The target is glutathione peroxidase from Agaricomycetes.

Target sequence: MAVKDFVNDTIAQNQVTIFSKSWCPYCKRAKGLFASDYSDVKVKVIELDERDDGDAIQAALLELTGQRTVPNVFINKKHVGGSDAVYALHAKDGVAPLLA

Starting nanobody, numbered sequentially along the chain: QVQLVESGGGMVQPGGSLRLSCAASGFTFSDYLMSWVRRAPGKGPEWVSVIAIPADITSYADSVEGRFTISRDNAKNTLYLQMNSLKPEDTALYYCARHDKKYSSEEPAYWGQGTQVTVSS

Computed backbone of the complex, before any changes:
């Protein structure tokens, strides 16, 4: 499966997708938000540092979204952004409408 | 010139404690994510902990969480790793590492020389 197809399929198949690196504290923070405040929502996490194709996935994400960095968060196919973007959206009660 | 100098390693018995330090120079220390990475004999590098901006945003490898604490003193340009309840499997060369400012989500690009930690009876 081509990497771009994998990325698009993963985003399409999951309500919340977080592209992550296991060592990244901002990724841990983003995952934590969903675990604490949206605990009924299943989150698909793709750990780029634990895959041989991780660099290719990151390049595909840059091409698709303009965002190179992790965490790279999607809710119902909509690109939300990184840790700061998710927390900002959460603070204004904007996450729940995207989950609907 | 970016310079990272680790210290505080040594020999300690299982269950003991050590505090590692990393003196940083040649850059604005407070602007960068910092890491501890270790290399055990015959193994590749293993990330241990990362401290972000602000410094209360941290992450730990599962193998050290609850036993190790990363911290930084931006006024002294120093990164720390407090290691408690040490085990023989913690034996490794411990490196201080700096992430890239623009690409902070990438693997660290600048490494120190390392400080040896040996945990044995």
């Amino acid at each position: 499966m081509a990497v771009k197809d994998f990325v698009n399929d993963t985003i399409a198949q999951n309500q919340v997708t977080i592209f992550s690196k296991s060592w990244c504290p901002y990724c841990k923070r983003a995952k934590g938000l969903f675990a604490s405040d949206y605990s009924d929502v299943k989150v698909k996490v793709i750990e780029l540092d634990e895959r041989d194709d991780g660099d290719a996935i990151q390049a595909a994400l840059l091409e698709l979204t303009g965002q190179r960095t992790v965490p790279n968060v999607f809710i119902n196919k909509k690109h939300v952004g990184g840790s700061d973007a998710v927390y900002a959206l959460h603070a204004k009660d904007g996450v729940a409408p995207l989950l609907a | 010139q970016v310079q990272l100098v680790e210290s505080g390693g040594g020999m300690v018995q299982p269950g003991g404690s050590l505090r590692l330090s990393c003196a940083a120079s040649g850059f604005t220390f407070s602007d960068y994510l910092m890491s501890w990475v270790r290399r055990a004999p015959g193994k590749g590098p293993e990330w241990v902990s990362v401290i972000a901006i602000p410094a209360d945003i941290t992450s730990y490898a599962d193998s050290v969480e609850g036993r190790f604490t990363i911290s930084r003193d931006n006024a002294k340009n120093t990164l720390y790793l407090q290691m408690n309840s040490l085990k023989p499997e913690d034996t490794a060369l411990y490196y201080c590492a700096r992430h890239d400012k623009k690409y902070s989500s990438e693997e660290p690009a600048y490494w120190g020389q390392g400080t040896q930690v040996t945990v044995s009876s």

Every structure and outcome here reflects a computed view of the interface, not a lab measurement.

## Trial 1: positions 57 and 104

I to L at position 57 in the binder's CDR2, with S to Y at position 104 in CDR3, is predicted to be far better. L57 keeps the contacts with target Y26 and R29 but loses P25. Where S104 only grazed target W23, Y104 rests against target Y26 and T69. The added aromatic surface plausibly helps, though neither substitution is tested alone. This variant becomes the current lead.

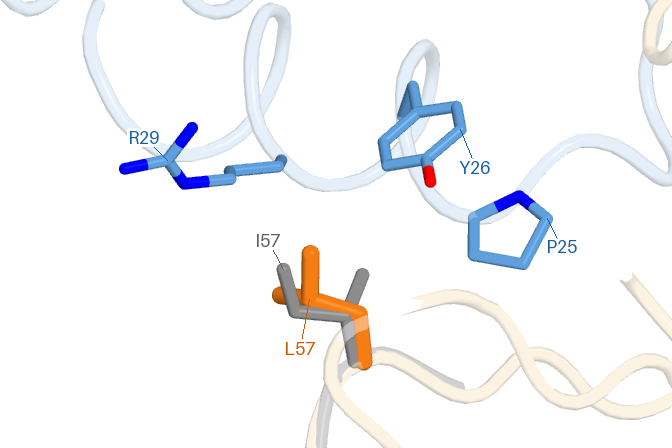
I to L at position 57, with the old side chain gray, the new one orange, and target P25, Y26 and R29 blue. Here and below, any dashes link polar atoms that lie close in one sampled model; only those that persist from model to model count as bonds in the text.

## Trial 2: positions 57 and 58

With the current lead as the baseline, L to F at position 57 plus T to M at position 58 lowers predicted affinity. In CDR2, F57 keeps target R29 but loses Y26. The backbone hydrogen bond from T58 to target K28 disappears, and M58 only brushes P25 and K28. Binder W47 gains contact with target S22, apparently too little compensation, and neither substitution is kept.

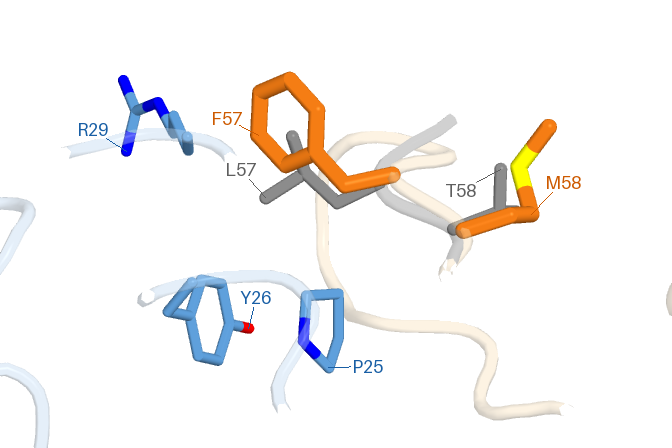
L to F at position 57 and T to M at position 58, with target P25, Y26 and R29.

## Trial 3: position 99

Once H to Q at position 99 is introduced, binding is expected to fall sharply. This CDR3 histidine lies against target W23, which glutamine hardly reaches, suggesting that a ring matters here. Other CDR3 contacts go too: binder Y103 with target R68, Y104 with target Y26, and the E106 salt bridge to target K21.

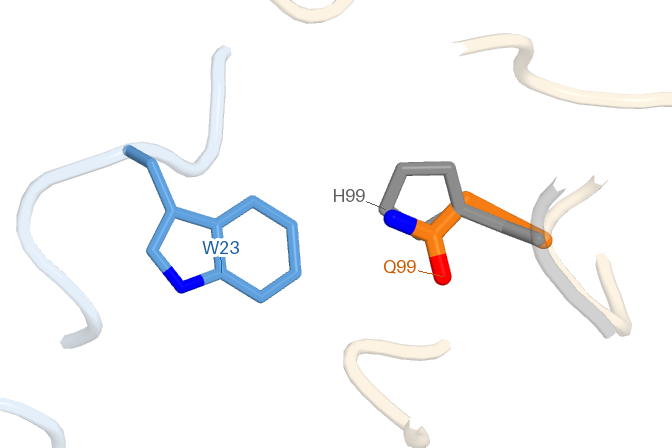
H to Q at position 99, with target W23.

## Trial 4: positions 52 and 105

Here's the takeaway for A to I at position 52 with S to T at position 105: predicted binding deteriorates badly. In the current lead, A52 sits against target P25 and Y26, and the S105 backbone hydrogen-bonds to target K21. The variant cannot be placed reliably. Either branched side chain might crowd the interface, but their effects cannot be separated.

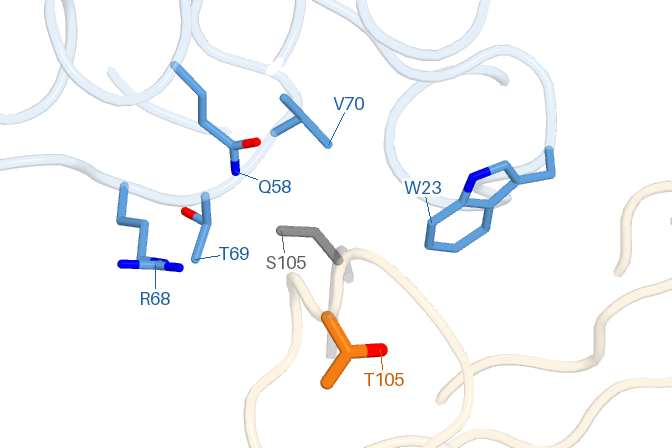
S to T at position 105, overlaid on the current lead's pose, with target W23, Q58, R68, T69 and V70.

## Trial 5: positions 52 and 57

The complex bearing A to H at position 52 and L to F at position 57 is likely much looser than the current lead's. The original CDR2 pair covers target P25, Y26 and R29, while the variant has no dependable binding geometry. Two larger rings may overfill this patch, which would fit the earlier trials that enlarge either position.

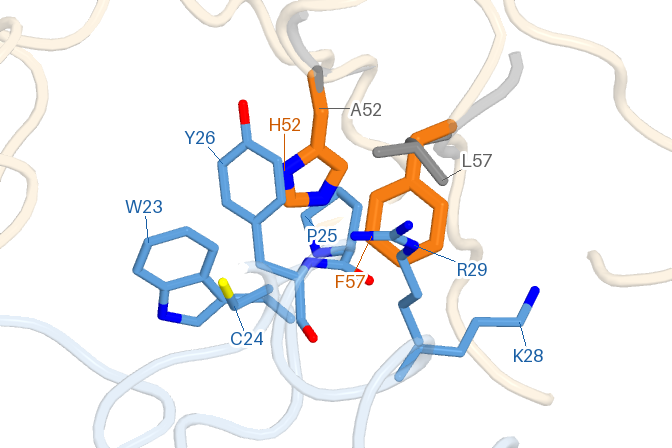
A to H at position 52 and L to F at position 57, overlaid on the current lead's pose, with target P25, Y26 and R29.

## Trial 6: position 50

For V to N at position 50, the predicted effect on binding is strongly unfavorable. V50, in CDR2, nestles against target W23 and P25, and no trustworthy pose emerges with asparagine. The two residues are similar in size, so the likely cost is putting a polar amide against largely nonpolar rings.

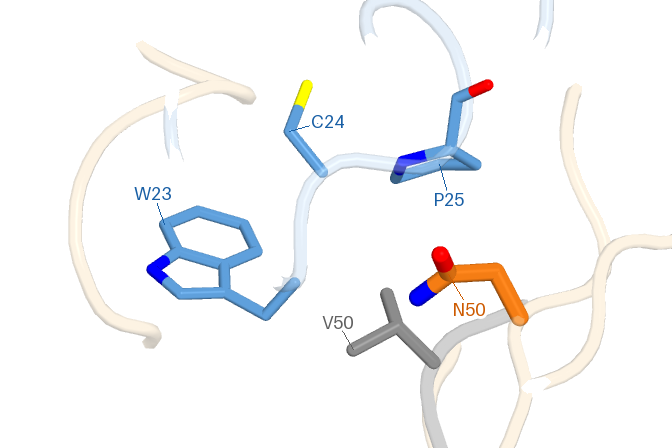
V to N at position 50, with target W23, C24 and P25.

## Trial 7: position 105

The computed call on S to I at position 105 is far worse. Serine bonds to target K21 through its backbone, which isoleucine could in principle also do, yet the variant's placement is uncertain. Branching close to the backbone may disturb the CDR3 loop, though the contacts do not establish this.

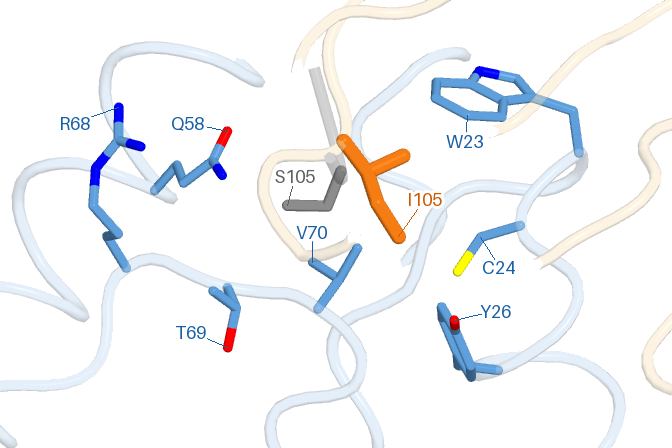
S to I at position 105, with target W23, Q58, R68, T69 and V70.

## Trial 8: position 103

Against the current lead, Y to V at position 103 greatly lowers predicted affinity. The CDR3 tyrosine lies against target R68, and aromatic rings pair well with arginine's flat, charged end. Valine may be too short for that, or may shape the loop differently. There is no reliable pose to settle which.

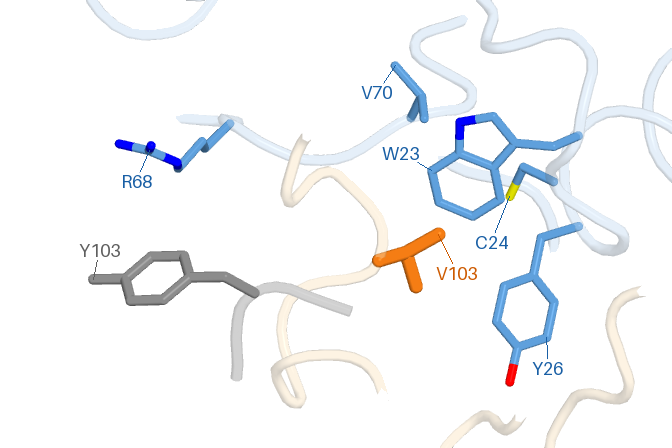
Y to V at position 103, overlaid on the current lead's pose, with target W23, Y26, R68 and V70.

## Trial 9: positions 50 and 59

With V to F at position 50 and S to E at position 59, binding is expected to decrease steeply. Both original CDR2 residues touch target P25; V50 also meets target W23, and S59 hydrogen-bonds to its backbone. The variant finds no convincing placement. Extra bulk at 50, a poorly accommodated charge at 59, or both could be responsible.

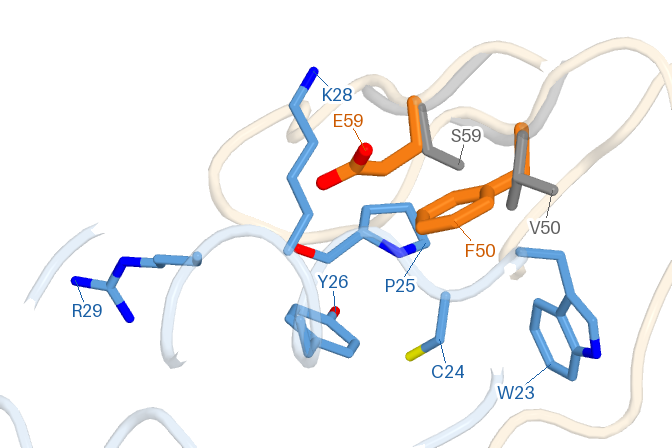
V to F at position 50 and S to E at position 59, overlaid on the current lead's pose, with target W23, P25 and K28.

## Trial 10: positions 99 and 104

The takeaway for H to F at position 99 with Y to G at position 104 is that modelled binding deteriorates. F99 meets target W23 as histidine did, but G104 gives up target Y26 and T69. Binder Y103 also loses target R68, while binder W47 gains target S22. Removing the ring at 104 looks the likelier cause, although it is not isolated.

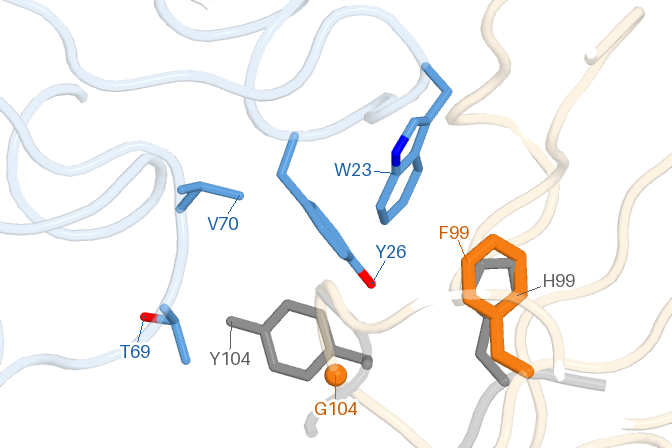
H to F at position 99 and Y to G at position 104, with target W23, Y26, T69 and V70.

## Trial 11: position 104

The complex with Y to H at position 104 is likely looser than the current lead's. Histidine keeps the contact with target Y26 but loses T69. This suggests that tyrosine's longer side chain is useful for spanning from the target helix carrying Y26 to the loop carrying T69.

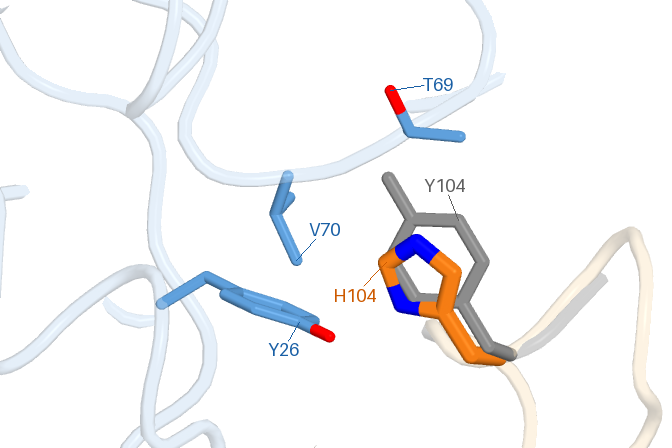
Y to H at position 104, with target Y26, T69 and V70.

## Trial 12: positions 105 and 106

S to L at position 105 with E to Y at position 106 has a very unfavorable predicted effect. In the current lead, the S105 backbone bonds to target K21, while E106 forms salt bridges with target K21 and R68 and a hydrogen bond with Q58. Tyrosine cannot supply that charge, but with two substitutions and no credible pose, the cause stays open.

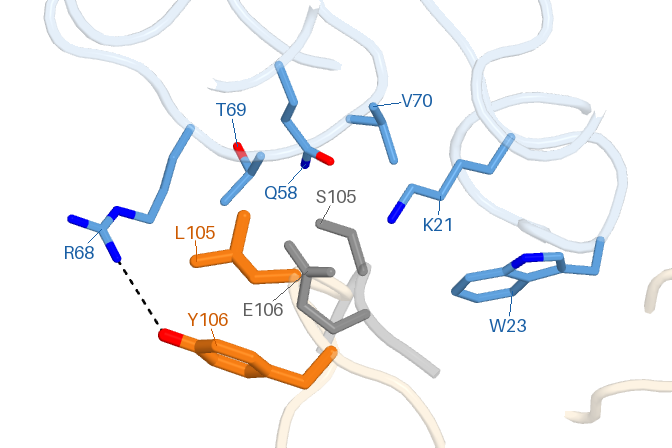
S to L at position 105 and E to Y at position 106, with target K21, Q58 and R68.

## Trial 13: position 50

V to Y at position 50 is predicted to be far worse. Valine's fit against target W23 and P25 gives way to a complex that cannot be modelled with confidence. Together with the asparagine and phenylalanine variants, this suggests a site that needs something both compact and nonpolar.

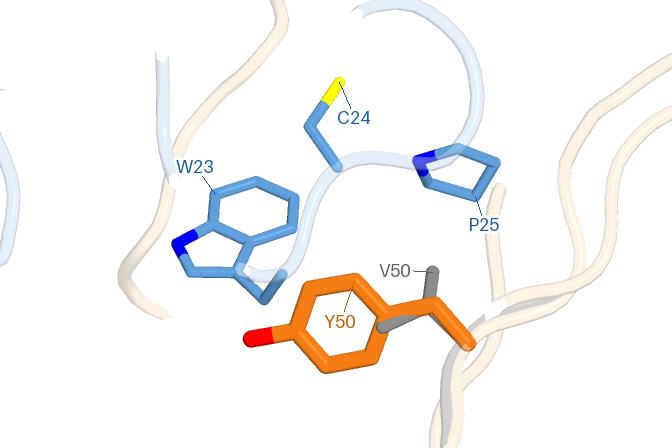
V to Y at position 50, overlaid on the current lead's pose, with target W23, C24 and P25.

## Trial 14: position 107

Relative to the current lead, E to G at position 107 raises predicted affinity. E107, in CDR3, has no consistent target contact, and G107 only skims target W23. Binder E106 even loses its salt bridge to target K21 and sits near the like-charged target D55. The contacts do not explain the gain, though glycine may let the loop relax. G107 joins L57 and Y104 in the current lead.

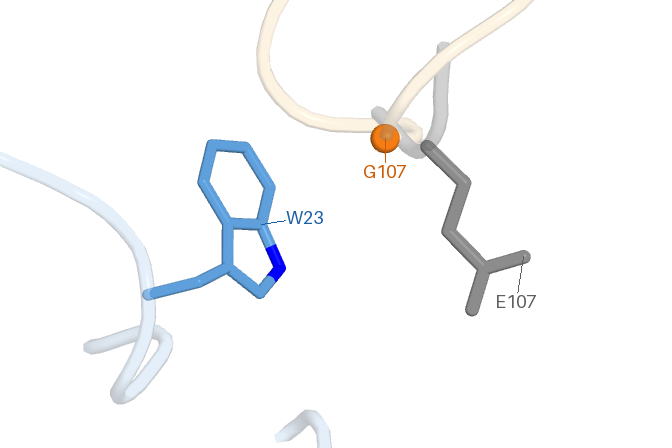
E to G at position 107, with target W23.

## Trial 15: position 105

Once S to P at position 105 is introduced, binding is expected to drop sharply. Proline touches target W23 but loses serine's hydrogen bonds with target K21 and the V70 backbone. Its rigid ring and missing backbone NH may reshape CDR3. Binder T58, Y104 and E106 also lose their respective contacts with target K28, Y26 and Q58, although framework E65 gains a salt bridge to K28.

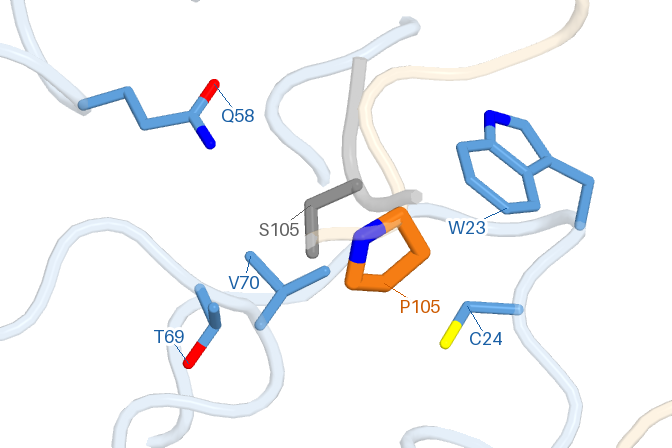
S to P at position 105, with target W23, Q58, T69 and V70.

## Trial 16: position 59

Here's the takeaway for S to W at position 59: predicted binding weakens. Tryptophan keeps target P25, adds packing against S22 and W23, and hydrogen-bonds to the backbone of S22 instead of W23. Binder E106 moves clear of target D55, but binder V50 loses target W23. The large ring may be gaining its contacts at a neighbor's expense, and S59 stays.

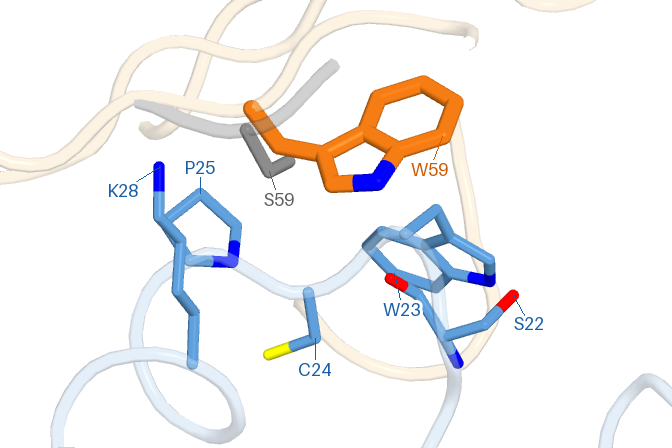
S to W at position 59, with target S22, W23 and P25.

## Trial 17: positions 99 and 105

The complex bearing H to F at position 99 and S to Y at position 105 is likely tighter than the current lead's. F99 keeps a ring against target W23. Y105 retains the backbone bond to target K21 and trades the V70 hydrogen bond for packing against target R68 and T69. Binder Y103 loses R68 and binder E106 loses Q58, while framework E65 gains a salt bridge to target K28. Y105 may take over Y103's role, but neither substitution can be credited alone. Both are kept.

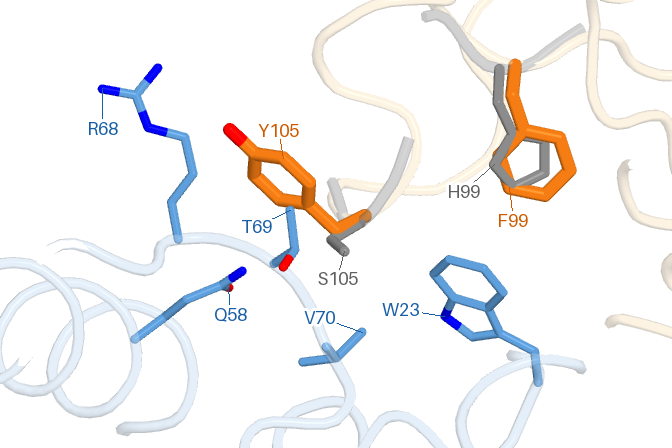
H to F at position 99 and S to Y at position 105, with target W23, R68, T69 and V70.

## What the predictions favor

The best design overall comes from trial 17. It carries L57, F99, Y104, Y105 and G107, has a confidently modelled interface, and is predicted to bind far better than the starting nanobody.

Final sequence: QVQLVESGGGMVQPGGSLRLSCAASGFTFSDYLMSWVRRAPGKGPEWVSVIAIPADLTSYADSVEGRFTISRDNAKNTLYLQMNSLKPEDTALYYCARFDKKYYYEGPAYWGQGTQVTVSS

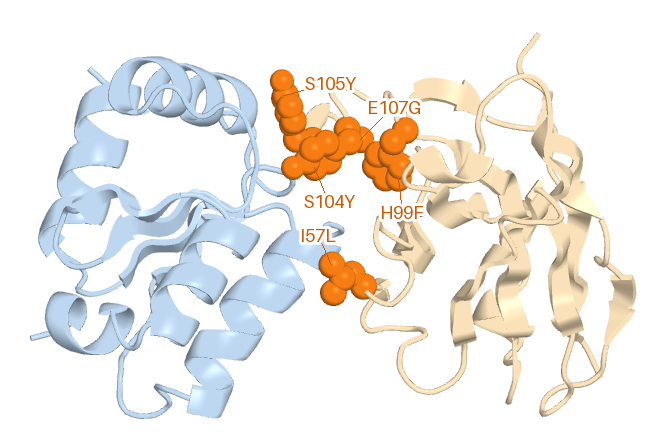
The whole final complex, with the target pale blue, the binder pale orange, and side chains that differ from the start as orange spheres.

The predictions favor a close fit around target W23, P25 and Y26. In the binder's CDR2, that means compact, nonpolar V50, small A52, aliphatic L57, and S59 bonding to the target backbone. Binder L33 and W47 add packing, while the T58 backbone and E65 engage target K28.

In CDR3, they favor rings: histidine or phenylalanine at 99 against target W23, tyrosine at 104 against target Y26, and a tyrosine at 103 or 105 against target R68. Position 105 accepts serine or, alongside F99 and G107, tyrosine, so size alone is not its constraint. Glycine is preferred to glutamate at 107, and the best design manages without the E106 salt bridges.

The predictions argue against bulky replacements in CDR2, asparagine at 50, glutamine at 99, smaller residues at 103 or 104, and proline or branched, nonaromatic side chains at 105. Some of these appear only in paired substitutions, so the firmest warnings are those tested alone: N50, Y50, W59, Q99, V103, H104, I105 and P105.